Mutating a nanobody against a HicA family toxin

The target is a type II toxin-antitoxin system HicA family toxin from a Candidatus Pacearchaeota archaeon.

Target sequence: MKLKNIKSKEVLKILQKQGFEIRRQAGTHVILRRENRTVVVPIHREIMPIGTLKSIEKQSGVDFRELFS

Starting nanobody, numbered sequentially along the chain: EVQLLESGGGLVQPGGSLRLSCAASGRLSSDYSMGWFRQAPGKGREFVATISGDDAITYYGDSVKGRFTISRDNSKNTAYLQMNSLRAEDTAVYYCAAQRDSNYLELRPGEVDYWGQGTQVTVSS

This is the structural model for those sequences.
């Protein structure tokens, strides 16, 4: 699967599988934590923009390309 | 129309476990979240847990995180709530709820389309 066209909520599910817990939601931004990492995932758009996904990769330490390849 | 039927409630000792089920009698569309609220005597309904329809994203109320696990079996139109490490304060009537998926993960009582009739959970020694 290419990172282009990934659903915003699929990013949430992948982060949950990687051990992140959803702590709260502020508006349409979901806050997740794992140990000392905090990741903020906007979910108002069905398809996540690629720039936002790259930011999430940096925040989480999760490489979404390896998980989708 | 869809009707939700809860089962699995009962009496359990502190520290014990129960598993609740919520079966939908009709077919919920795949974009419906299913979840649970609870109501203790003299209190309002408290959000417990939800699992979204499309991506099975789970979300929990603060008082149950780490102790309760929600899951669903879409082939049976059934949601399950595994309740572990039960405490006296978990005593309540548990209501199944179904609502269309949205950008808000927590279910909101005013936006719930279908409610179950409730099943009693009592945690007492």
């Amino acid at each position: 699967m290419k990172l282009k066209n990934i659903k915003s909520k699929e990013v949430l599910k992948i982060l949950q599988k990687q051990g992140f817990e959803i702590r709260r939601q502020a508006g349409t931004h979901v806050i997740l934590r794992r140990e000392n990492r905090t990741v903020v995932v906007p979910i108002h758009r069905e398809i996540m923009p690629i720039g936002t996904l790259k930011s999430i990769e940096k925040q989480s330490g999760v490489d979404f390309r390896e998980l989708f390849s | 129309e869809v009707q939700l039927l809860e089962s699995g409630g009962g009496l359990v000792q502190p520290g014990g476990s129960l598993r609740l089920s919520c079966a939908a009698s009709g077919r919920l569309s795949s974009d419906y979240s299913m979840g649970w609220f609870r109501q203790a005597p003299g209190k309002g309904r408290e959000f417990v847990a939800t699992i979204s329809g499309d991506d099975a994203i789970t979300y929990y109320g603060d008082s149950v995180k780490g102790r309760f696990t929600i899951s669903r079996d879409n082939s049976k139109n059934t949601a399950y709530l595994q309740m572990n490490s039960l405490r006296a304060e978990d005593t309540a009537v548990y209501y199944c709820a179904a609502q269309r998926d949205s950008n808000y993960l927590e279910l909101r009582p005013g936006e719930v389309d279908y409610w179950g009739q409730g099943t009693q959970v009592t945690v007492s020694s």

All structures and binding outcomes here are predictions, and none comes from measurement.

The first mutant is p.Tyr59His + p.Asn103Tyr + p.Glu106Thr; predicted target binding is greatly diminished. In the starting binder, Tyr59 of CDR2 rests against target Ile22 and Arg24. In CDR3, Asn103 makes a backbone hydrogen bond to target Gln25, which Glu106 only grazes. The mutant has no reliable placement, so the loss cannot be traced to one mutation, and the start remains the running best.

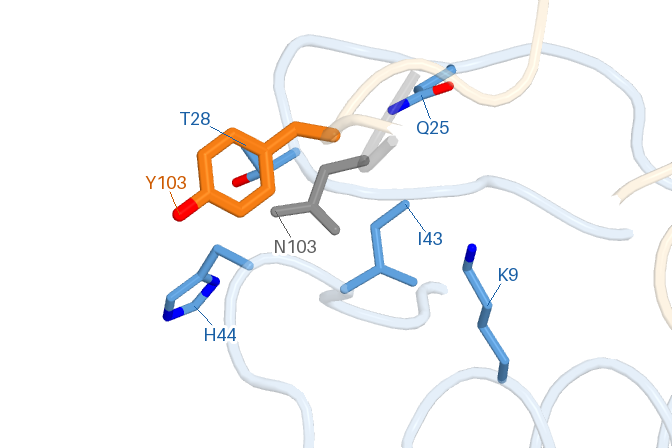
Binder p.Asn103Tyr near target Gln25, Ile43 and His44, with the old side chain gray, the new one orange and target residues blue. Throughout, dashed lines are the polar contacts of just the one model drawn; only those that persist from model to model count as bonds in the text.

With p.Ile57Phe + p.Asn103Leu + p.Tyr104Arg, predicted binding weakens sharply. Binder Ile57 originally lies against target Lys9 and Leu12, while Tyr104 skims target Gln25, Gly27 and Thr28. No convincing complex forms, perhaps because a rigid ring fits poorly where the branched isoleucine sits.

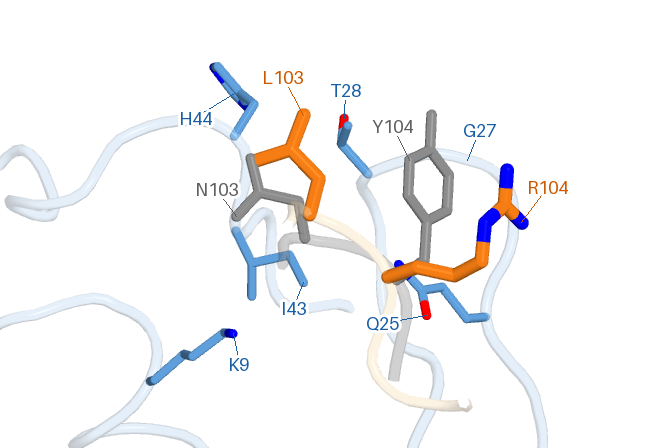
Binder p.Asn103Leu + p.Tyr104Arg near target Gln25, Gly27 and Thr28.

Given p.Asp55Tyr + p.Ala56Glu + p.Asp101Glu, the model would expect improved binding. In CDR2, Asp55 meets only target Lys9, whereas Tyr55 spreads across Lys7, Lys9, Glu10 and Lys13, whose long methylene chains can support an aromatic ring. Binder Glu56 turns a glancing contact with target Lys13 into a backbone hydrogen bond. In CDR3, Glu101 reaches target Lys9 for a salt bridge that the shorter aspartate lacks. Any of these gains may contribute, and all three mutations enter the running best.

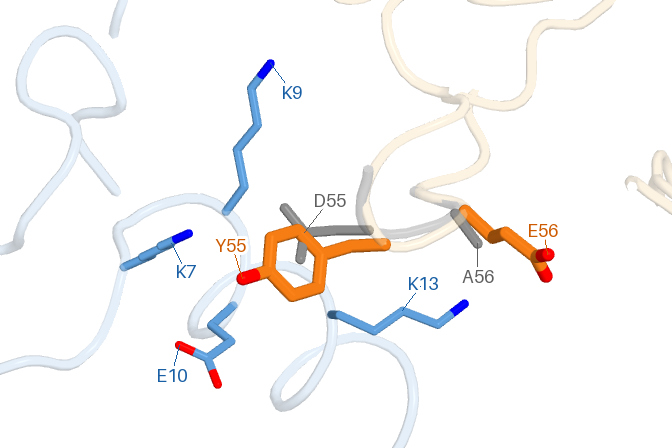
Binder p.Asp55Tyr + p.Ala56Glu near target Lys7, Lys9, Glu10 and Lys13.

The next mutant is p.Tyr55Asp + p.Asn103Glu + p.Tyr104Arg; predicted target binding is diminished. Binder Asp55 retains packing only with target Lys13, and Glu56 loses its bond to that residue. Binder Arg104 gives up the tyrosine's contact with target Gly27. Glu103 keeps the backbone bond to target Gln25 and adds packing against Ile43 and His44, apparently too little to offset the losses.

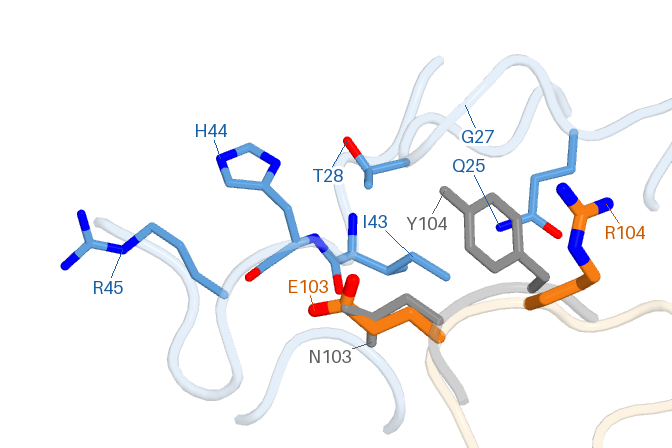
Binder p.Asn103Glu + p.Tyr104Arg near target Gln25, Gly27, Ile43 and His44.

With p.Tyr55Asn + p.Tyr104Arg + p.Glu106Asn, modelled binding falls steeply. The binder loses the rings that cover the target's Lys9 patch and Gly27, along with an acid that brushes target Gln25. Reduced packing is a plausible cause, although the mutant's position is too uncertain to confirm it.

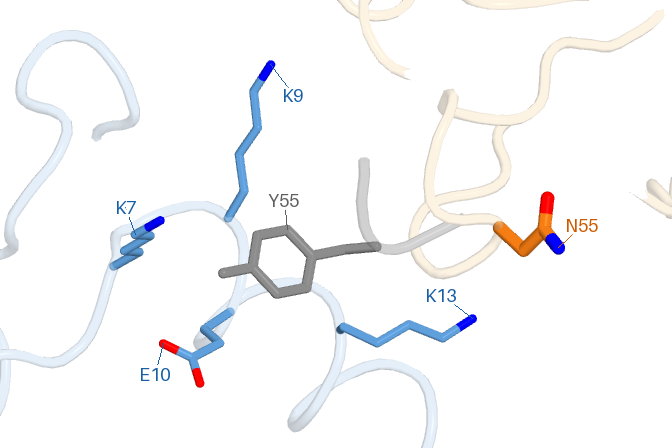
Binder p.Tyr55Asn, overlaid on the earlier pose, near target Lys7, Lys9, Glu10 and Lys13.

Given p.Ile57Phe + p.Asn103Ser + p.Leu105Phe, the model would expect much weaker binding. In the running best, Leu105 nestles against target Ile22 and Val30 and bonds through its backbone to target Gln25. Both it and binder Ile57 become larger rings, which may crowd these hydrophobic contacts, and no dependable arrangement emerges.

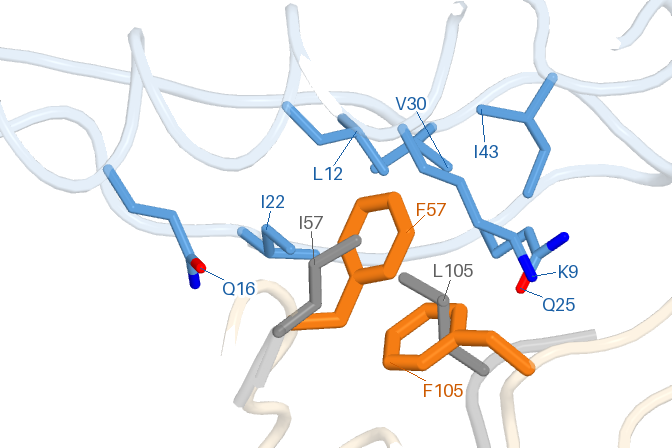
Binder p.Leu105Phe + p.Ile57Phe, overlaid on the earlier pose, near target Leu12, Ile22 and Val30.

For mutant p.Thr58Gly + p.Glu101Arg + p.Leu105Glu, predicted target binding is greatly diminished. The complex is uncertain, and each mutation has a possible cost. Glycine removes the binder side chain that hydrogen bonds to target Gln16, arginine replaces the salt-bridge partner of target Lys9 with a like charge, and glutamate brings charge to the nonpolar target Ile22 and Val30.

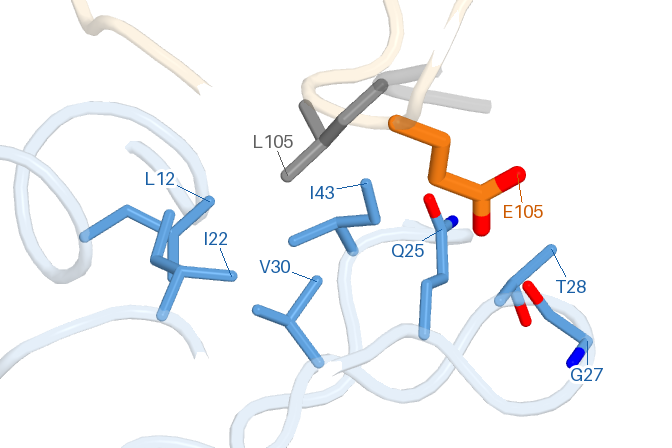
Binder p.Leu105Glu, overlaid on the earlier pose, near target Ile22, Gln25 and Val30.

With p.Tyr55Arg + p.Ile57Ala + p.Tyr104Glu, predicted binding weakens severely. The binder finds no clear seat. Judging from the old contacts, its Arg55 would face a cluster of target lysines, and its Ala57 may be too short to reach target Leu12.

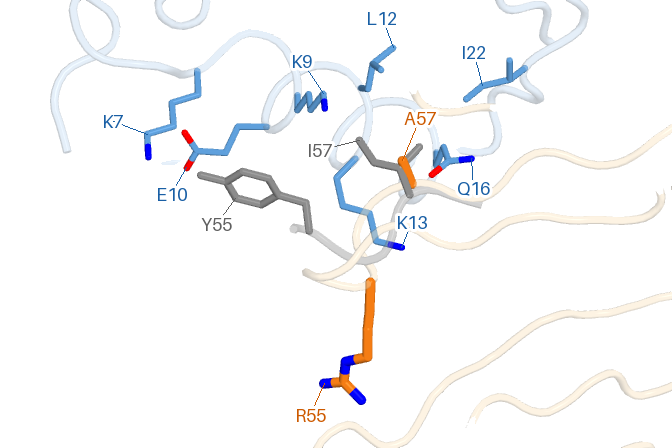
Binder p.Ile57Ala + p.Tyr55Arg, overlaid on the earlier pose, near target Lys9, Leu12 and Lys13.

Given p.Tyr59Leu + p.Ser102Gly + p.Leu105Met, the model would expect far poorer binding. Both binder residues that lean on target Ile22 stay hydrophobic, yet no credible complex results, suggesting that shape matters. Glycine could also loosen CDR3 where Ser102 makes a backbone hydrogen bond to target Lys9.

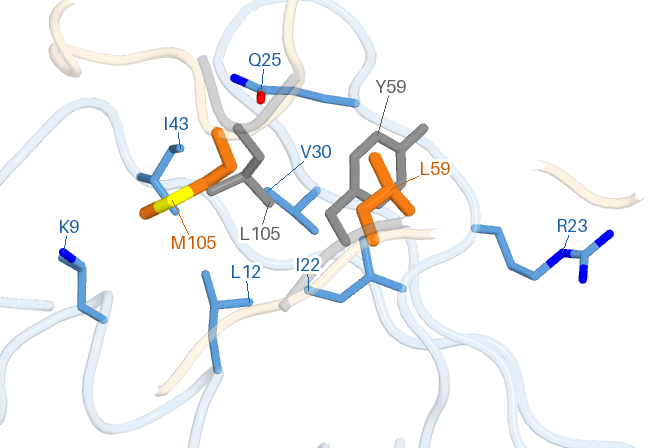
Binder p.Leu105Met + p.Tyr59Leu near target Ile22, Arg23 and Val30.

The next mutant is p.Thr58Ser + p.Glu101Trp + p.Asn103Trp; computed target binding is greatly diminished. Serine keeps a hydroxyl that might serve target Gln16, but tryptophan cannot form the salt bridge to target Lys9. Two bulky rings may also disturb CDR3 near target Gln25, though the new contacts are unresolved.

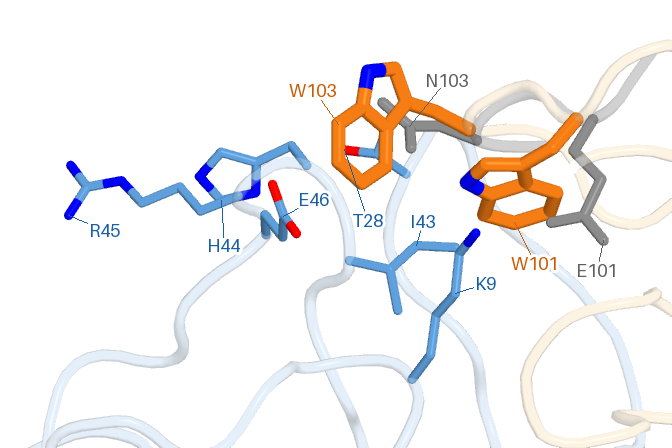
Binder p.Asn103Trp + p.Glu101Trp near target Lys9, Ile43 and His44.

With p.Tyr55Asp + p.Glu101Asp + p.Asn103Ser, predicted binding weakens. Packing at binder position 55 shrinks to target Lys9 alone, and Asp101 makes no lasting contact. Ser103 preserves the backbone bond to target Gln25, so the two reversions to aspartate are the likelier causes.

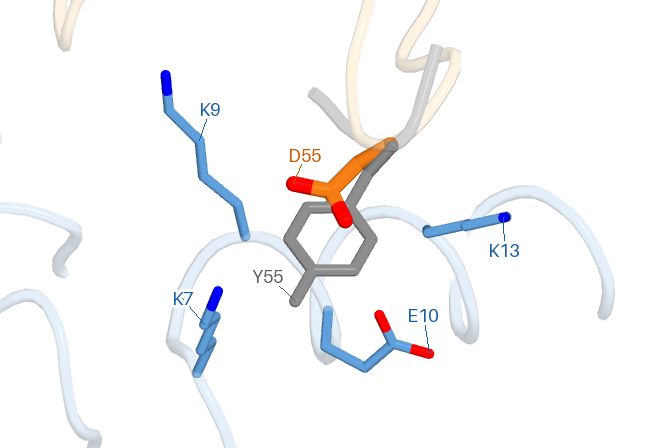
Binder p.Tyr55Asp near target Lys7, Lys9, Glu10 and Lys13.

Given p.Ile57Gln + p.Tyr59Asn + p.Tyr104Phe, the model would expect greatly diminished binding. Polar amides replace the binder side chains covering target Leu12 and Ile22, and the placement becomes uncertain. That loss of nonpolar surface probably outweighs removing a hydroxyl from the ring beside target Gly27.

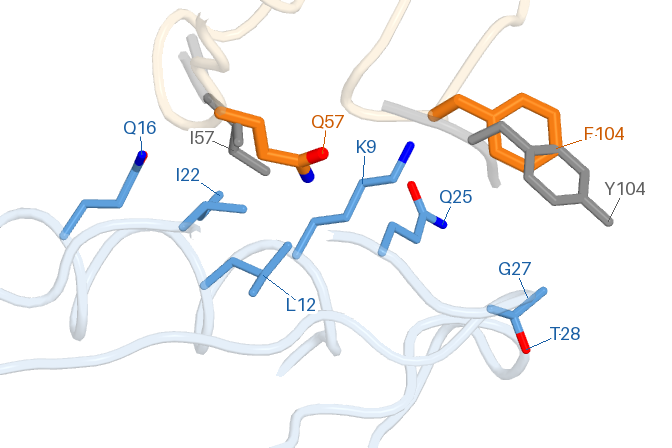
Binder p.Ile57Gln + p.Tyr104Phe, overlaid on the earlier pose, near target Lys9, Leu12 and Gly27.

For mutant p.Thr58Val + p.Glu101Asp + p.Tyr104Arg, predicted target binding is enhanced. Binder Val58, branched like threonine, keeps the backbone bond to target Gln16 but loses the side-chain bond. Arg104 only brushes target Gln25, in place of packing against Gly27. Asp101 gives up the salt bridge to target Lys9, while binder Asp54 gains one. That exchange may compensate, but the contacts do not fully explain the improvement. All three mutations join the running best.

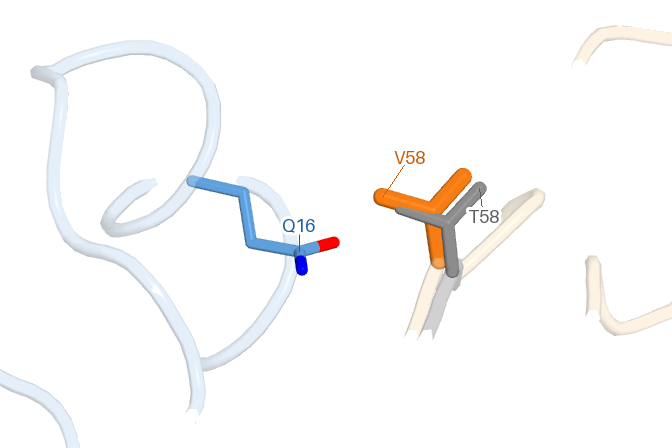
Binder p.Thr58Val beside target Gln16.

With p.Tyr55Ser + p.Ser102Tyr + p.Leu105Phe, modelled binding drops sharply. No trustworthy placement remains. Serine is probably too small to span the target's lysine patch, while the new rings may crowd target Lys9 and the surface formed by Ile22 and Val30.

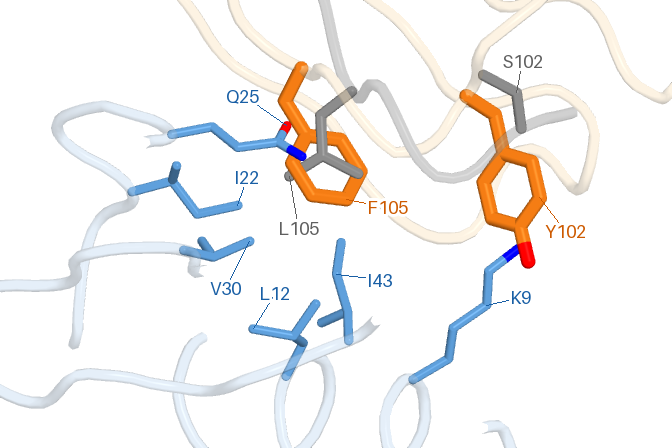
Binder p.Leu105Phe + p.Ser102Tyr near target Lys9, Ile22 and Val30.

Given p.Tyr55Asp + p.Ile57Phe + p.Asn103Ser, the model would expect much weaker binding. Binder Asp55 and Ser103 occur together in an earlier mutant that keeps a defined complex, whereas this one does not. Suspicion thus falls on Phe57 beside target Lys9 and Leu12, although the backgrounds also differ.

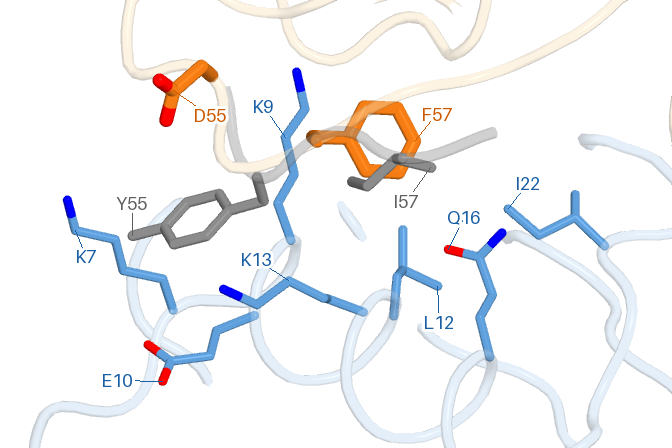
Binder p.Ile57Phe + p.Tyr55Asp near target Lys9, Leu12 and Lys13.

The next mutant is p.Ile57Trp + p.Asn103Met + p.Arg104Asn; predicted target binding is greatly diminished. In the running best, Asn103 touches target Ile43 as well as bonding to Gln25, and Arg104 makes little contact. Methionine may upset that fit, and tryptophan may be too large beside target Leu12, but the mutant cannot be placed reliably.

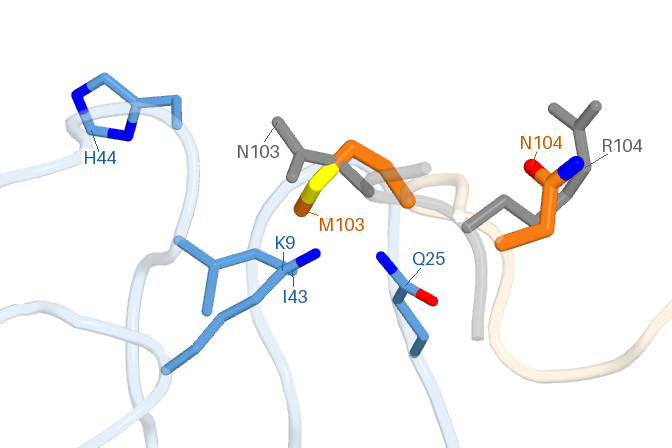
Binder p.Asn103Met + p.Arg104Asn, overlaid on the earlier pose, near target Gln25, Ile43 and His44.

With p.Tyr55Lys + p.Tyr59Asp + p.Asn103Leu, predicted binding weakens severely. No settled complex emerges. Binder Lys55 may be repelled by the target lysines, Asp59 would put a charge beside target Ile22, and Leu103 replaces the polar amide next to target Ile43.

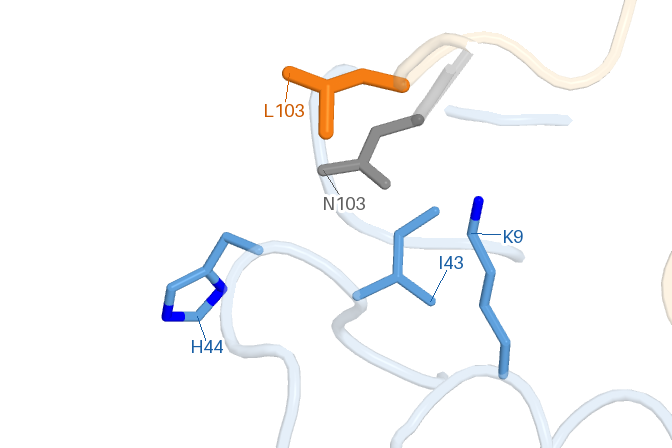
Binder p.Asn103Leu, overlaid on the earlier pose, near target Lys9, Ile43 and His44.

Given p.Ile57Phe + p.Asn103Thr + p.Arg104Ile, the model would expect far weaker binding. A ring at binder position 57, where isoleucine meets target Lys9 and Leu12, again accompanies an ill-defined complex. Two adjacent beta-branched residues might also strain the CDR3 backbone where it meets target Gln25.

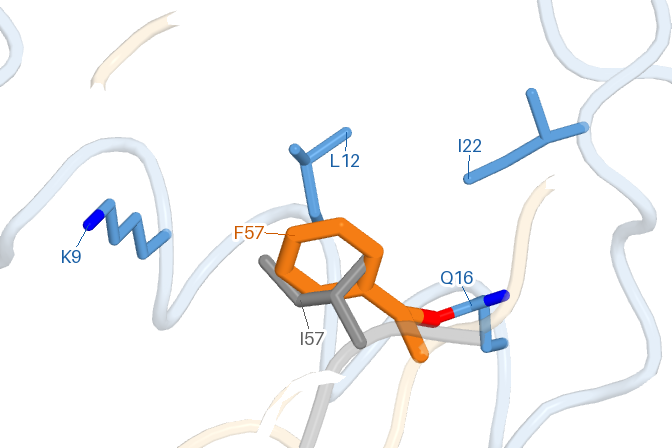
Binder p.Ile57Phe near target Lys9, Leu12, Gln16 and Ile22.

The best design overall is p.Asp55Tyr + p.Ala56Glu + p.Thr58Val + p.Tyr104Arg, with position 101 back at its original aspartate. It is predicted to bind far better than the start, with moderate confidence in the interface.

Final nanobody: EVQLLESGGGLVQPGGSLRLSCAASGRLSSDYSMGWFRQAPGKGREFVATISGDYEIVYYGDSVKGRFTISRDNSKNTAYLQMNSLRAEDTAVYYCAAQRDSNRLELRPGEVDYWGQGTQVTVSS

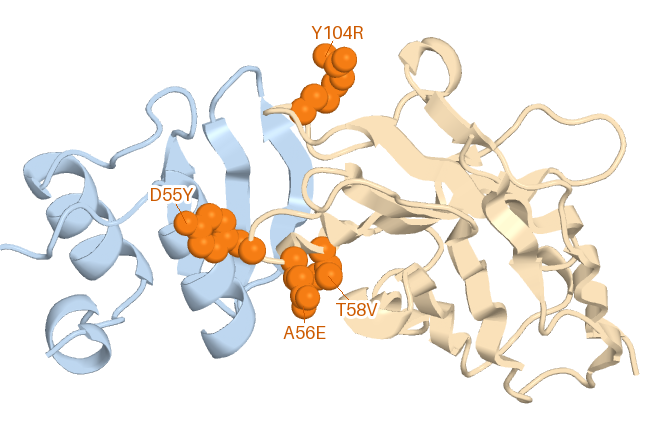
The final complex, with the target pale blue, the binder pale orange and side chains that differ from the start as orange spheres.

Against this target, the predictions favor an interface carried by CDR2 and CDR3. On the binder, that means aromatic Tyr55 across the target's lysine patch, branched Ile57 against target Lys9 and Leu12, aromatic Tyr59 on target Ile22, and aliphatic Leu105 on target Ile22 and Val30. Both improved designs also offer target Lys9 an acid, either Glu101 or Asp54. Backbone hydrogen bonds from binder positions 56, 58, 102, 103 and 105 support this packing, as does a bond from framework Lys65 to the backbone of target Arg23.

The predictions disfavor small or charged residues at binder position 55, aromatic, polar or tiny residues at 57, and every replacement tried at 59, 103 and 105, while 58 and 104 allow some change. Because the mutations always come in groups, each of these preferences remains an inference.